The target was a Hedgehog/Intein (Hint) domain-containing protein from Alphaproteobacteria.

Target sequence, whose residues carry no prefix: MINSKTAIELQGIAALGGSLEVDGSRYTALELQGIAALLWPNAYLKVHNSASKTAMEMQDIASIKPGQVVFA

Starting antibody Fv, with heavy (H:) and light (L:) chains each numbered sequentially: VH: QVQLVQSGAEVKKPGSSVKVSCKASGYTLSDYNIHWVRQAPGQGLEWIGVIYVKYDGTAYNQKFKGRATITADKSTSTAYMELSSLRSEDTAVYYCARTQKPNDIDDALFAVWGQGTLVTVSS VL: QIQLTQSPSSLSASVGDRVTITCSASSSVDDFYWYQQKPGKAPKAWIYKTDNLQSGVPSRFSGSGSGTDYTLTISSLQPEDFATYYCQQTSLFPFTFGGGTKVEIK

Modelled complex:
């Protein structure tokens, strides 16, 4: 899982078609929403250590690209 | 000498589209990202979006709701920004800007700016 | 999106004064930039990554800050420093700018 890239680096990777597995404890909900928004239709975001996020935060992130966000 | 030269001023009617060009010289267009920023008269700066020219990938400010399209033509060393469904509040100077570092996702310093293109939207 | 609240929106100062411009982000940011703009001209890169002066920027300029609060300081204002200054965050798309601070001669 990714834990050393900045949110803007991950947004750039998503904008170019990348799928990502990230350490959720290293990114804010706003940052994860921004990354998810740039996913191509066949790409996904997997958020590890998702206990760092509230249920409301997870709902907000998941709603950005339904079916393309995985929490673990 | 690294330079971005933009197309000339345009006067447009509401509902039409404008396509602003940004010709790069002194470097290879595909080596750097190009950003677009606008400034309404007497107002601040507003980011429109970016093209990752090497990869032909884009990201946009959601405010433009799919009205903005950023492209690049490597063969003519020219980037373009098209804004459709123009409104009077789209009246602004439009700038292209190049990043400082080649193809660095996290280096977003706008080190080189075009001279700006005034787009006036009036009935 | 991350909003930047820049203050003051304008200030009037004398040559030799110490000038401080502040910028507050609505959430924590990593990358923070400042631009100088003179009337009729494109903005110029001025300070990058919080506290690094762009080539050609006089040493009387400095930047500082972390998290949500950032500052541009001019230690001794000079006539050529009269311009509008904009802060910018690049930690998250959309990139956003502060509303600008117009620095005028008193």
């Amino acid at each position: 899982m990714i834990n050393s890239k900045t949110a803007i680096e991950l947004q750039g990777i998503a904008a170019l078609g990348g799928s990502l597995e990230v350490d959720g404890s290293r990114y804010t909900a706003l940052e994860l929403q921004g990354i998810a928004a740039l996913l191509w239709p066949n790409a996904y975001l997997k958020v590890h250590n998702s206990a760092s996020k509230t249920a409301m935060e997870m709902q907000d992130i998941a709603s950005i690209k339904p079916g393309q966000v995985v929490f673990a | 000498q690294v330079q971005l030269v933009q197309s000339g001023a345009e006067v447009k009617k509401p509902g039409s589209s404008v396509k602003v060009s940004c010709k790069a010289s002194g470097y290879t267009l595909s080596d750097y990202n190009i950003h677009w920023v606008r400034q309404a008269p007497g107002q601040g700066l507003e980011w429109i979006g970016v093209i990752y020219v090497k990869y032909d990938g884009t990201a946009y400010n959601q405010k433009f709701k799919g009205r903005a399209t950023i492209t690049a033509d490597k063969s003519t060393s020219t980037a373009y920004m098209e804004l459709s469904s123009l409104r009077s509040e789209d009246t602004a100077v439009y700038y292209c800007a190049r990043t400082q570092k080649p193809n660095d996702i996290d280096d977003a310093l706008f080190a080189v700016w075009g001279q700006g293109t005034l787009v006036t939207v009036s009935s | 999106q991350i909003q930047l609240t820049q203050s003051p929106s304008s200030l009037s100062a004398s040559v030799g004064d110490r000038v401080t411009i502040t910028c507050s982000a609505s959430s924590s940011v990593d990358d923070f930039y400042w631009y100088q703009q003179k009337p009729g001209k494109a903005p110029k890169a001025w300070i990058y990554k919080t506290d690094n002066l762009q080539s050609g920027v006089p040493s009387r300029f400095s930047g500082s800050g972390s998290g949500t609060d950032y500052t541009l300081t001019i230690s001794s204002l000079q006539p050529e420093d009269f311009a509008t200054y904009y802060c910018q965050q690049t930690s998250l798309f959309p990139f956003t700018f502060g509303g600008g601070t117009k620095v005028e001669i008193k």

However plausible they seem, the structures and binding effects described here were computed, not measured.

## Candidate 1: L:S91L

The edit L:S91L, in CDR-L3, was predicted to be neutral. L:Ser91 had only grazed target Ala7, Ile8 and Gln11, whereas the leucine rested against Glu31 and made a backbone hydrogen bond to Gln11. These added contacts brought no net gain, so the starting design remained the parent, the best design so far and the basis for the next edit.

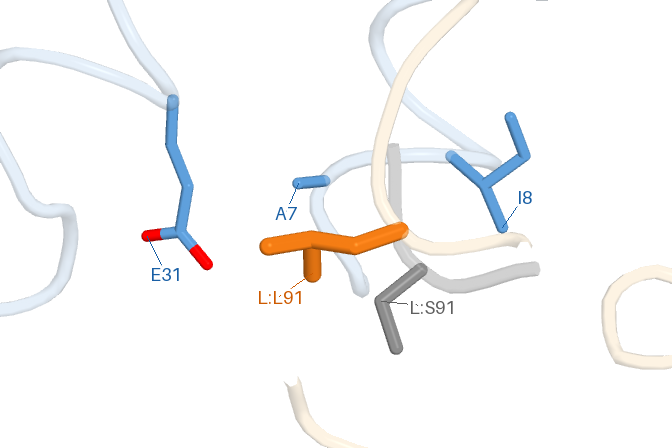
L:S91L is shown near Ala7, Ile8 and Glu31, with the old side chain gray, the new one orange and target residues blue. In every panel, a dashed line is a polar contact in that particular model; the discussion ignores those that don't recur across predictions.

## Candidate 2: L:F93D

With L:F93D, the design ranked worse than the parent. L:Phe93, in CDR-L3, had packed against Ile8, Gln11 and Leu38 and formed a backbone hydrogen bond to Gln11. The aspartate variant could not be placed reliably on the target. Burying a carboxylate beside two aliphatic side chains would be costly, which was a likely reason.

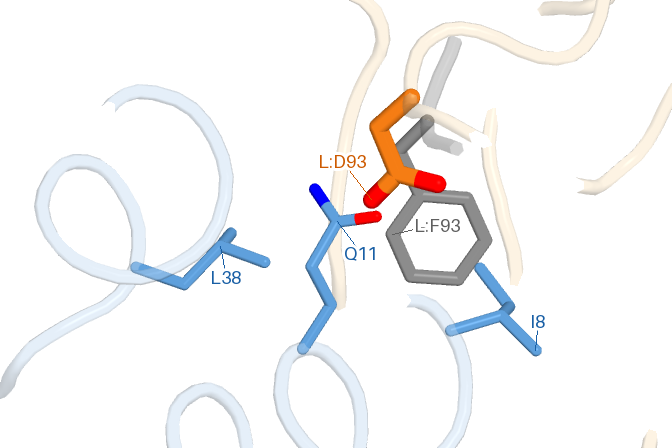
L:F93D is laid onto the parent's pose beside target Ile8, Gln11 and Leu38.

## Candidate 3: L:T90Y

The predicted effect of L:T90Y was negative. This CDR-L3 threonine had made only marginal contact with Ile8, and the variant gave no trustworthy model of the complex. A large aromatic ring may have crowded the loop.

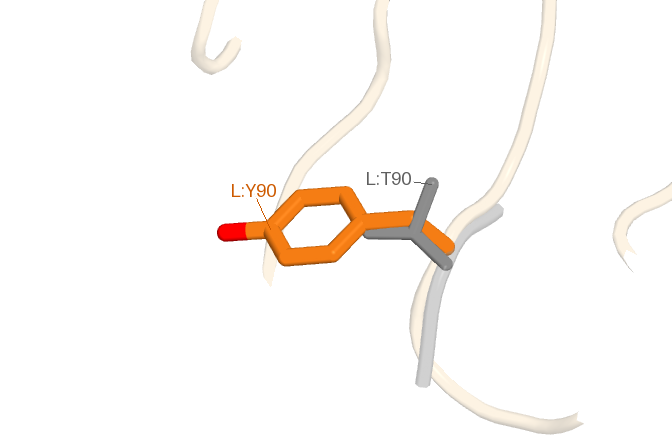
L:T90Y is shown with no target residue close enough to be drawn.

## Candidate 4: L:F95E

L:F95E underperformed in silico. At the far end of CDR-L3, L:Phe95 had supplied another hydrophobic contact with Ile8. The variant's binding mode was uncertain, but the result suggested again that the surroundings of Ile8 did not suit a negative charge.

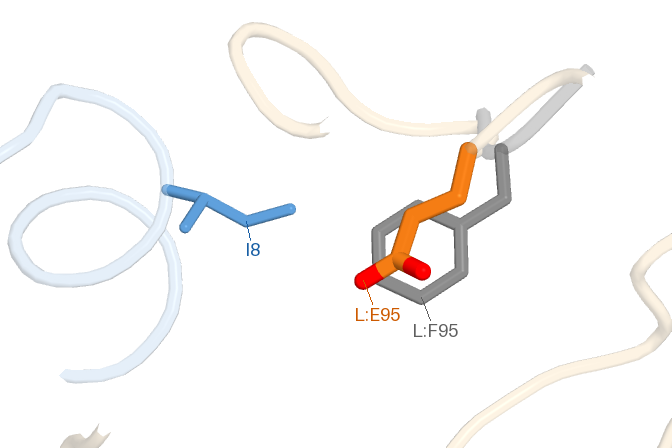
L:F95E is shown beside target Ile8.

## Candidate 5: L:F93P

L:F93P was predicted to be deleterious. It removed the ring that had met Ile8, Gln11 and Leu38, and no dependable pose emerged. Proline is nonpolar, but it restricts the backbone and lacks an amide hydrogen, so it may have disturbed the loop geometry behind the hydrogen bond to Gln11.

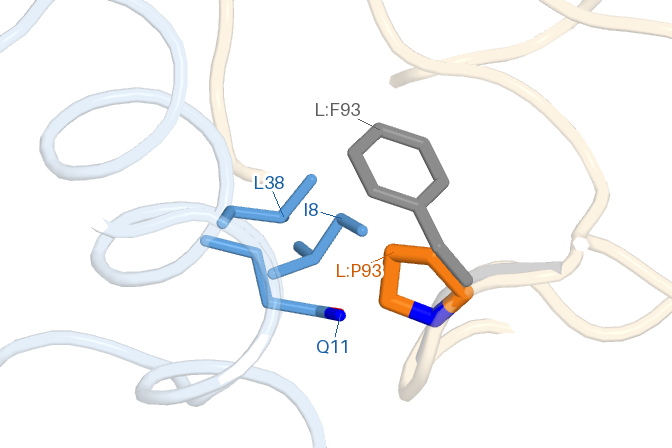
L:F93P is superimposed on the parent's pose with target Ile8, Gln11 and Leu38.

## Candidate 6: H:Y55T/H:G57I

The CDR-H2 pair H:Y55T/H:G57I ranked worse. In the parent, H:Tyr55 lay against Leu16, which H:Gly57 scarcely reached. The variant's position on the target was unresolved. Either losing the aromatic surface or replacing a flexible glycine with a branched residue could have been responsible.

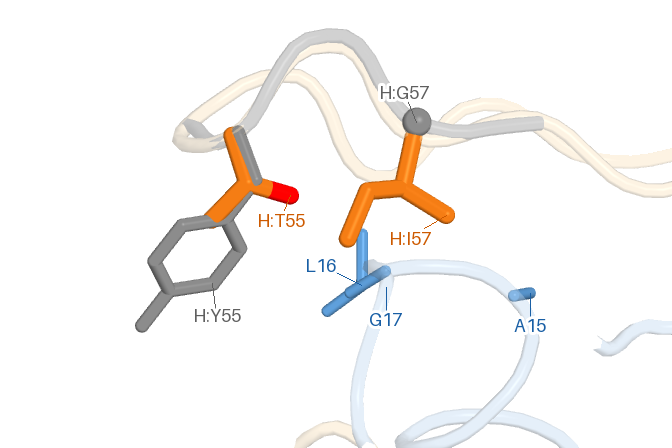
H:Y55T/H:G57I is laid onto the parent's pose near target Ala15, Leu16 and Gly17.

## Candidate 7: L:S27F/L:S91W

Together, L:S27F/L:S91W were predicted to be damaging. Both serines had been peripheral, L:Ser27 of CDR-L1 brushing Leu30 and L:Ser91 brushing Ala7, Ile8 and Gln11. With two large rings in their place, the complex could not be modelled with confidence. Excess bulk was a possible cause, although neither edit could be singled out.

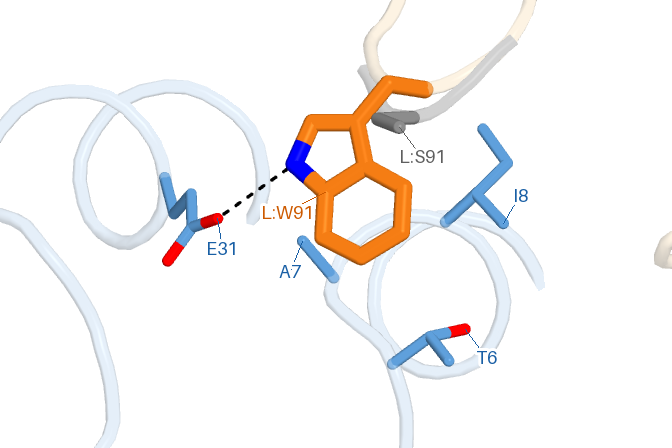
L:S91W is shown with target Thr6, Ala7, Ile8 and Glu31.

## Candidate 8: L:F93L

L:F93L ranked far better, and this candidate became the parent. Leucine kept the packing against Ile8 and Gln11 and the backbone hydrogen bond to Gln11, while giving up the phenylalanine's contact with Leu38. Unlike aspartate or proline, it combined a hydrophobic side chain with an ordinary backbone. Its smaller size may have eased the fit in this version of the loop, but the contacts alone did not explain so large a gain.

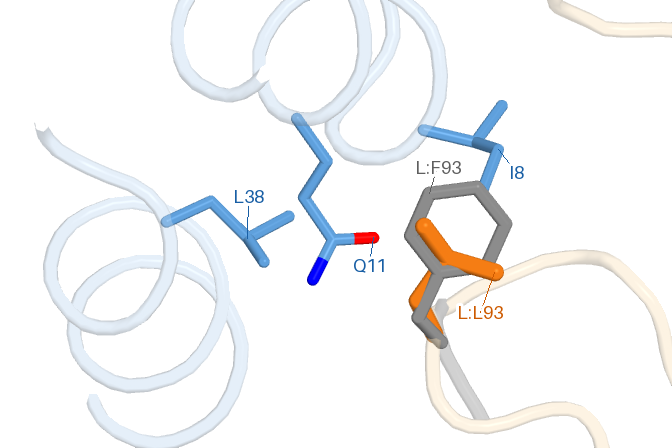
L:F93L is shown among target Ile8, Gln11 and Leu38.

## Candidate 9: L:L92V

The predicted effect of L:L92V was strongly negative. L:Leu92, in CDR-L3, had bridged Gln11 on one target helix and Leu30 and Glu31 on another. With valine the binder shifted, leaving only glancing contacts from this position to Ala29, Leu30, Gln33, Glu57 and Asp60, and L:Leu93 lost its packing against Ile8. Valine is shorter and branches closer to the backbone, so it probably could not span the same gap despite its similar chemistry.

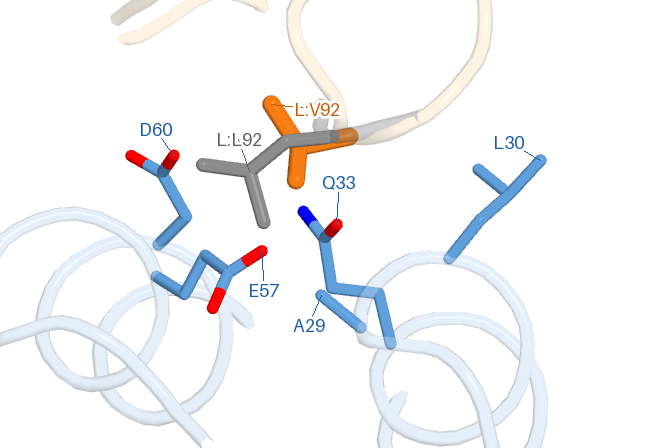
L:L92V is shown with the parent laid onto the new pose, near target Ala29, Leu30, Gln33, Glu57 and Asp60.

## Candidate 10: H:I105L/L:T90G

H:I105L/L:T90G outperformed the parent in silico, and both edits were carried forward. In CDR-H3, H:Leu105 packed against Glu9 and Gly12 as the isoleucine had, while L:Gly90, like the threonine, hardly met Ile8. The unchanged partners left the gain unexplained. Leucine may have fitted better over the flat helix surface at Gly12, or glycine may have given CDR-L3 room that tyrosine had denied it, but neither edit was tested alone.

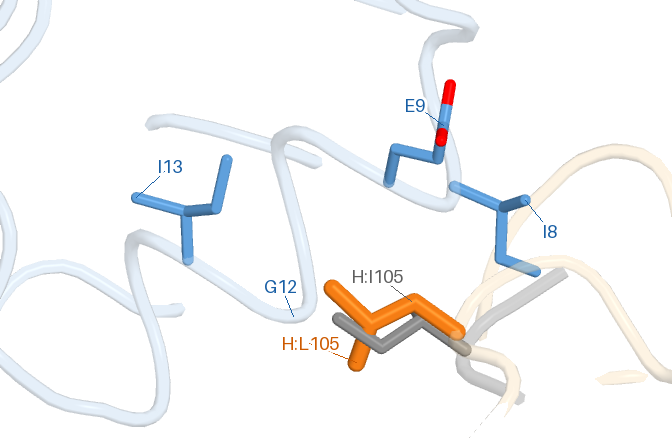
H:I105L is shown against target Ile8, Glu9, Gly12 and Ile13.

## Candidate 11: H:D106Y/L:F95G

H:D106Y/L:F95G was predicted to be highly damaging. In the parent, H:Asp106 of CDR-H3 hydrogen-bonded to Thr6 and packed against Thr6, Ile8 and Glu9, despite sharing the charge of Glu9. Tyrosine kept only the Glu9 contact, and L:Gly95 made no stable contact where phenylalanine had met Ile8. Any relief of charge repulsion was apparently outweighed by the losses at one or both sites.

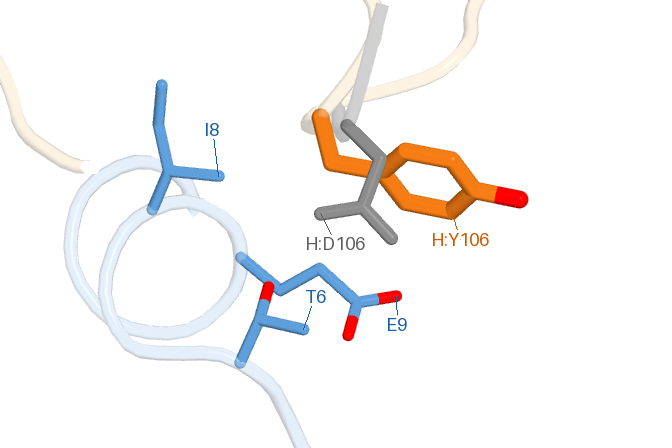
H:D106Y is shown beside target Thr6, Ile8 and Glu9.

## Candidate 12: L:L93E

The candidate carrying L:L93E ranked far worse. The leucine had packed against Ile8 and Gln11 and held the backbone hydrogen bond, whereas the glutamate variant found no convincing placement. As with aspartate, the likely difficulty was a charge next to Ile8, which a longer side chain did not solve.

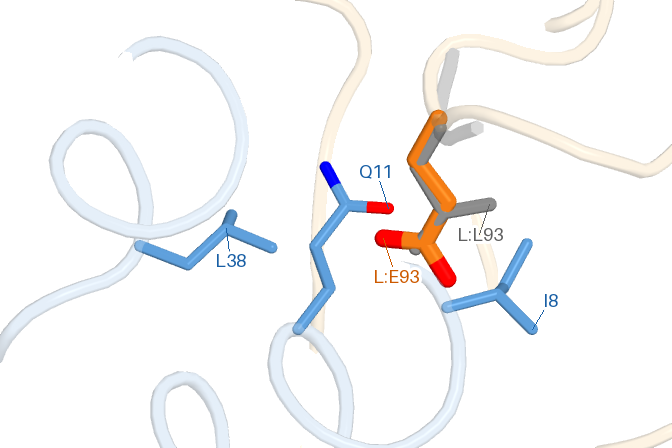
L:L93E is overlaid on the parent's pose with target Ile8, Gln11 and Leu38.

## Candidate 13: H:Y52N/H:A59M

H:Y52N/H:A59M, in CDR-H2, underperformed by a wide margin in silico. Methionine retained the alanine's contact with Leu38 and added Gly12 and Ala15, but asparagine found no steady partner where H:Tyr52 had rested on Leu16. Elsewhere, H:Tyr55 lost its packing against Leu16 and H:Leu105 its packing against Glu9. The missing ring may have supported its neighbours, or the longer methionine may have pushed them away from the helix.

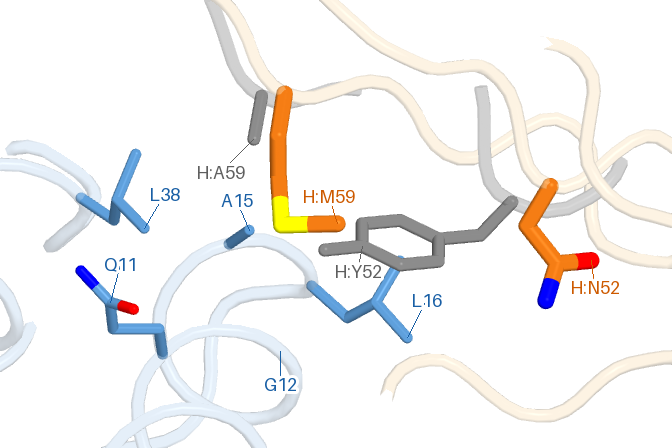
H:Y52N/H:A59M is shown with target Gln11, Gly12, Ala15, Leu16 and Leu38.

## Candidate 14: L:L93F

The reversion L:L93F ranked about the same as the parent, which kept its leucine. Phenylalanine made the same contacts with Ile8 and Gln11, including the backbone hydrogen bond. The large difference between these residues in candidate 8 was therefore absent once H:I105L/L:T90G was present, suggesting that the preference depended on the surrounding residues.

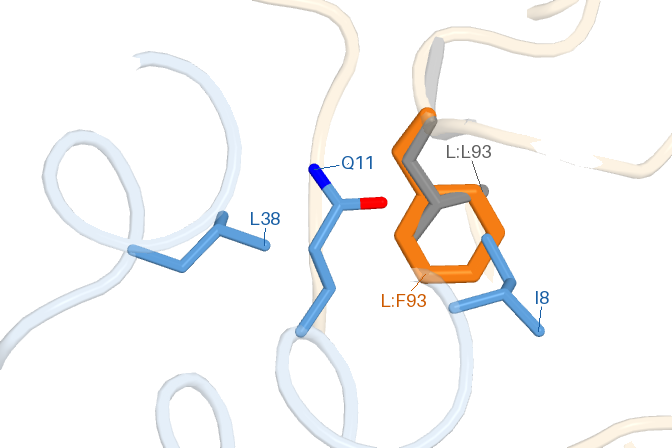
L:L93F is shown near target Ile8, Gln11 and Leu38.

## Candidate 15: H:Y55I/H:D106A

For H:Y55I/H:D106A, the predicted effect was negative. H:Ile55 still packed against Leu16, but H:Ala106 lacked the hydrogen bond to Thr6 and only skimmed Ile8 and Glu9. H:Leu105 exchanged its contact with Glu9 for one with Leu16, and H:Ala59 lost Leu38. As in candidate 11, the aspartate's contacts seemed worth more than its charge cost, although a second edit again prevented a firm assignment.

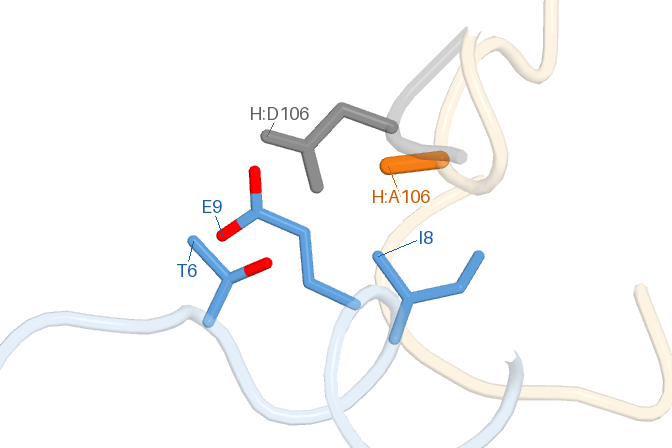
H:D106A is shown next to target Thr6, Ile8 and Glu9.

## Candidate 16: L:F95L

L:F95L was predicted to be beneficial and became part of the parent. Where phenylalanine had packed against Ile8, leucine touched it only lightly, so direct contact did not account for the improvement. Taken with the glutamate variant and the paired glycine edit, the result suggested that a medium-sized nonpolar side chain suited this position, perhaps by supporting the loop without crowding it.

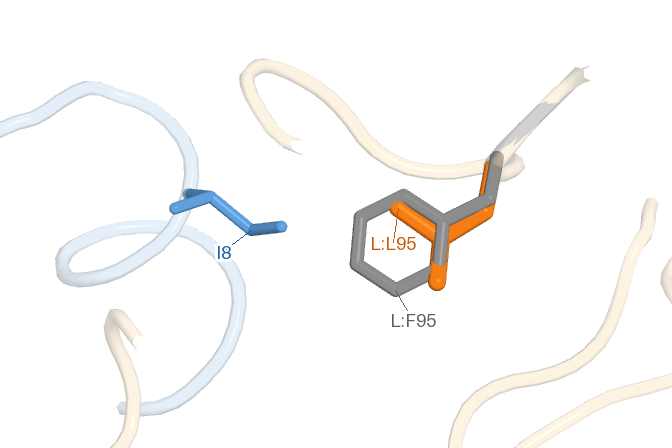
L:F95L is shown alongside target Ile8.

## Candidate 17: H:G57F/L:S91W

H:G57F/L:S91W ranked far worse than the parent. Both small residues had been at the fringe of the interface, and both replacements gained contacts. H:Phe57 packed against Ala15 and Leu16, while L:Trp91 met Thr6 and Glu31 and hydrogen-bonded to the latter. However, H:Tyr52 lost Gly12 and Leu16, and H:Ala59 lost Leu38. One or both rings probably made their contacts at the expense of more useful packing.

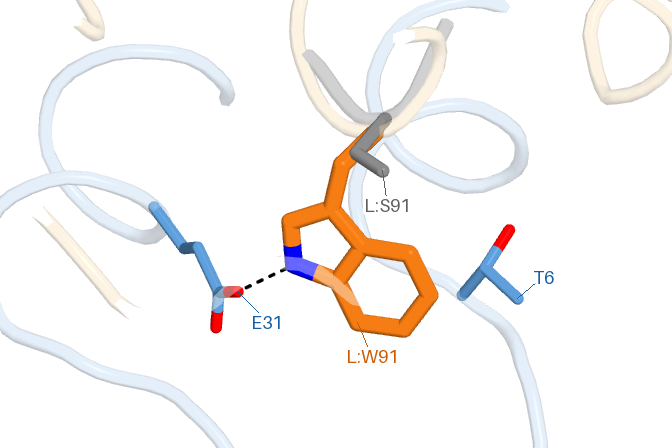
L:S91W is shown beside target Thr6 and Glu31.

## Candidate 18: H:Y55R/L:L93N

H:Y55R/L:L93N was predicted to be severely deleterious. Arginine barely reached Leu16, against which H:Tyr55 had packed. L:Asn93 preserved the contacts with Ile8 and Gln11 and the backbone hydrogen bond, and H:Tyr52 gained a contact with Ala15. Both edits put polar groups beside hydrophobic target residues, so either may have paid for shedding water with little in return.

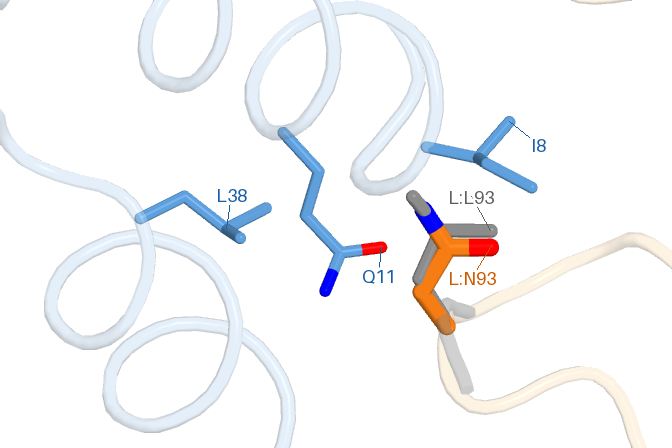
L:L93N is shown with target Ile8, Gln11 and Leu38.

## The final design and what the target favored

Candidate 16 was the best design overall. It carried H:I105L/L:T90G/L:F93L/L:F95L, ranked far better than the start and had a confidently predicted interface.

Final sequence: VH: QVQLVQSGAEVKKPGSSVKVSCKASGYTLSDYNIHWVRQAPGQGLEWIGVIYVKYDGTAYNQKFKGRATITADKSTSTAYMELSSLRSEDTAVYYCARTQKPNDLDDALFAVWGQGTLVTVSS VL: QIQLTQSPSSLSASVGDRVTITCSASSSVDDFYWYQQKPGKAPKAWIYKTDNLQSGVPSRFSGSGSGTDYTLTISSLQPEDFATYYCQQGSLLPLTFGGGTKVEIK

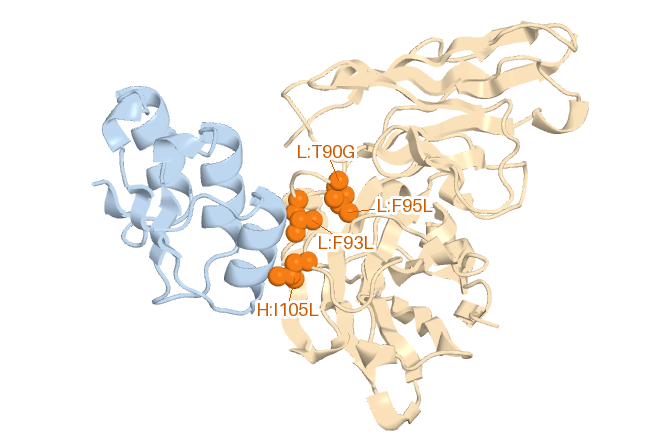
The whole final complex is shown with the target pale blue, the binder pale orange and the side chains that differ from the start as orange spheres.

The predictions favored a mostly nonpolar surface fitted along the target helix from Ile8 to Leu16 and extending to Leu30, Glu31 and Leu38. In the light chain, they favored the reach of L:Leu92 across Gln11, Leu30 and Glu31. L:93 called for a hydrophobic residue that covered Ile8 and kept the backbone hydrogen bond to Gln11, with leucine serving well in both settings tested and phenylalanine matching it only in the later one. Leucine was also preferred at L:95, and L:Gly90 was favored jointly with H:Leu105.

In the heavy chain, the best-ranked design kept H:Tyr52 and H:Tyr55 against Leu16, the small H:Ala59 against Leu38, and H:Leu105 over Glu9 and Gly12. H:Asp106 supplied a hydrogen bond to Thr6, despite lying near Glu9. Framework H:Lys65 also lay near a like charge, the target's own Lys65, but was never varied.

The predictions disfavored acidic residues at L:93 and L:95, proline at L:93, valine at L:92 and tyrosine at L:90. Less certainly, because the evidence came from paired edits, they argued against replacing the CDR-H2 tyrosines or H:Asp106, enlarging H:Gly57, or placing tryptophan at L:91. Overall, they favored modest changes in side-chain shape that preserved the central packing over larger residues that added contacts at its edge.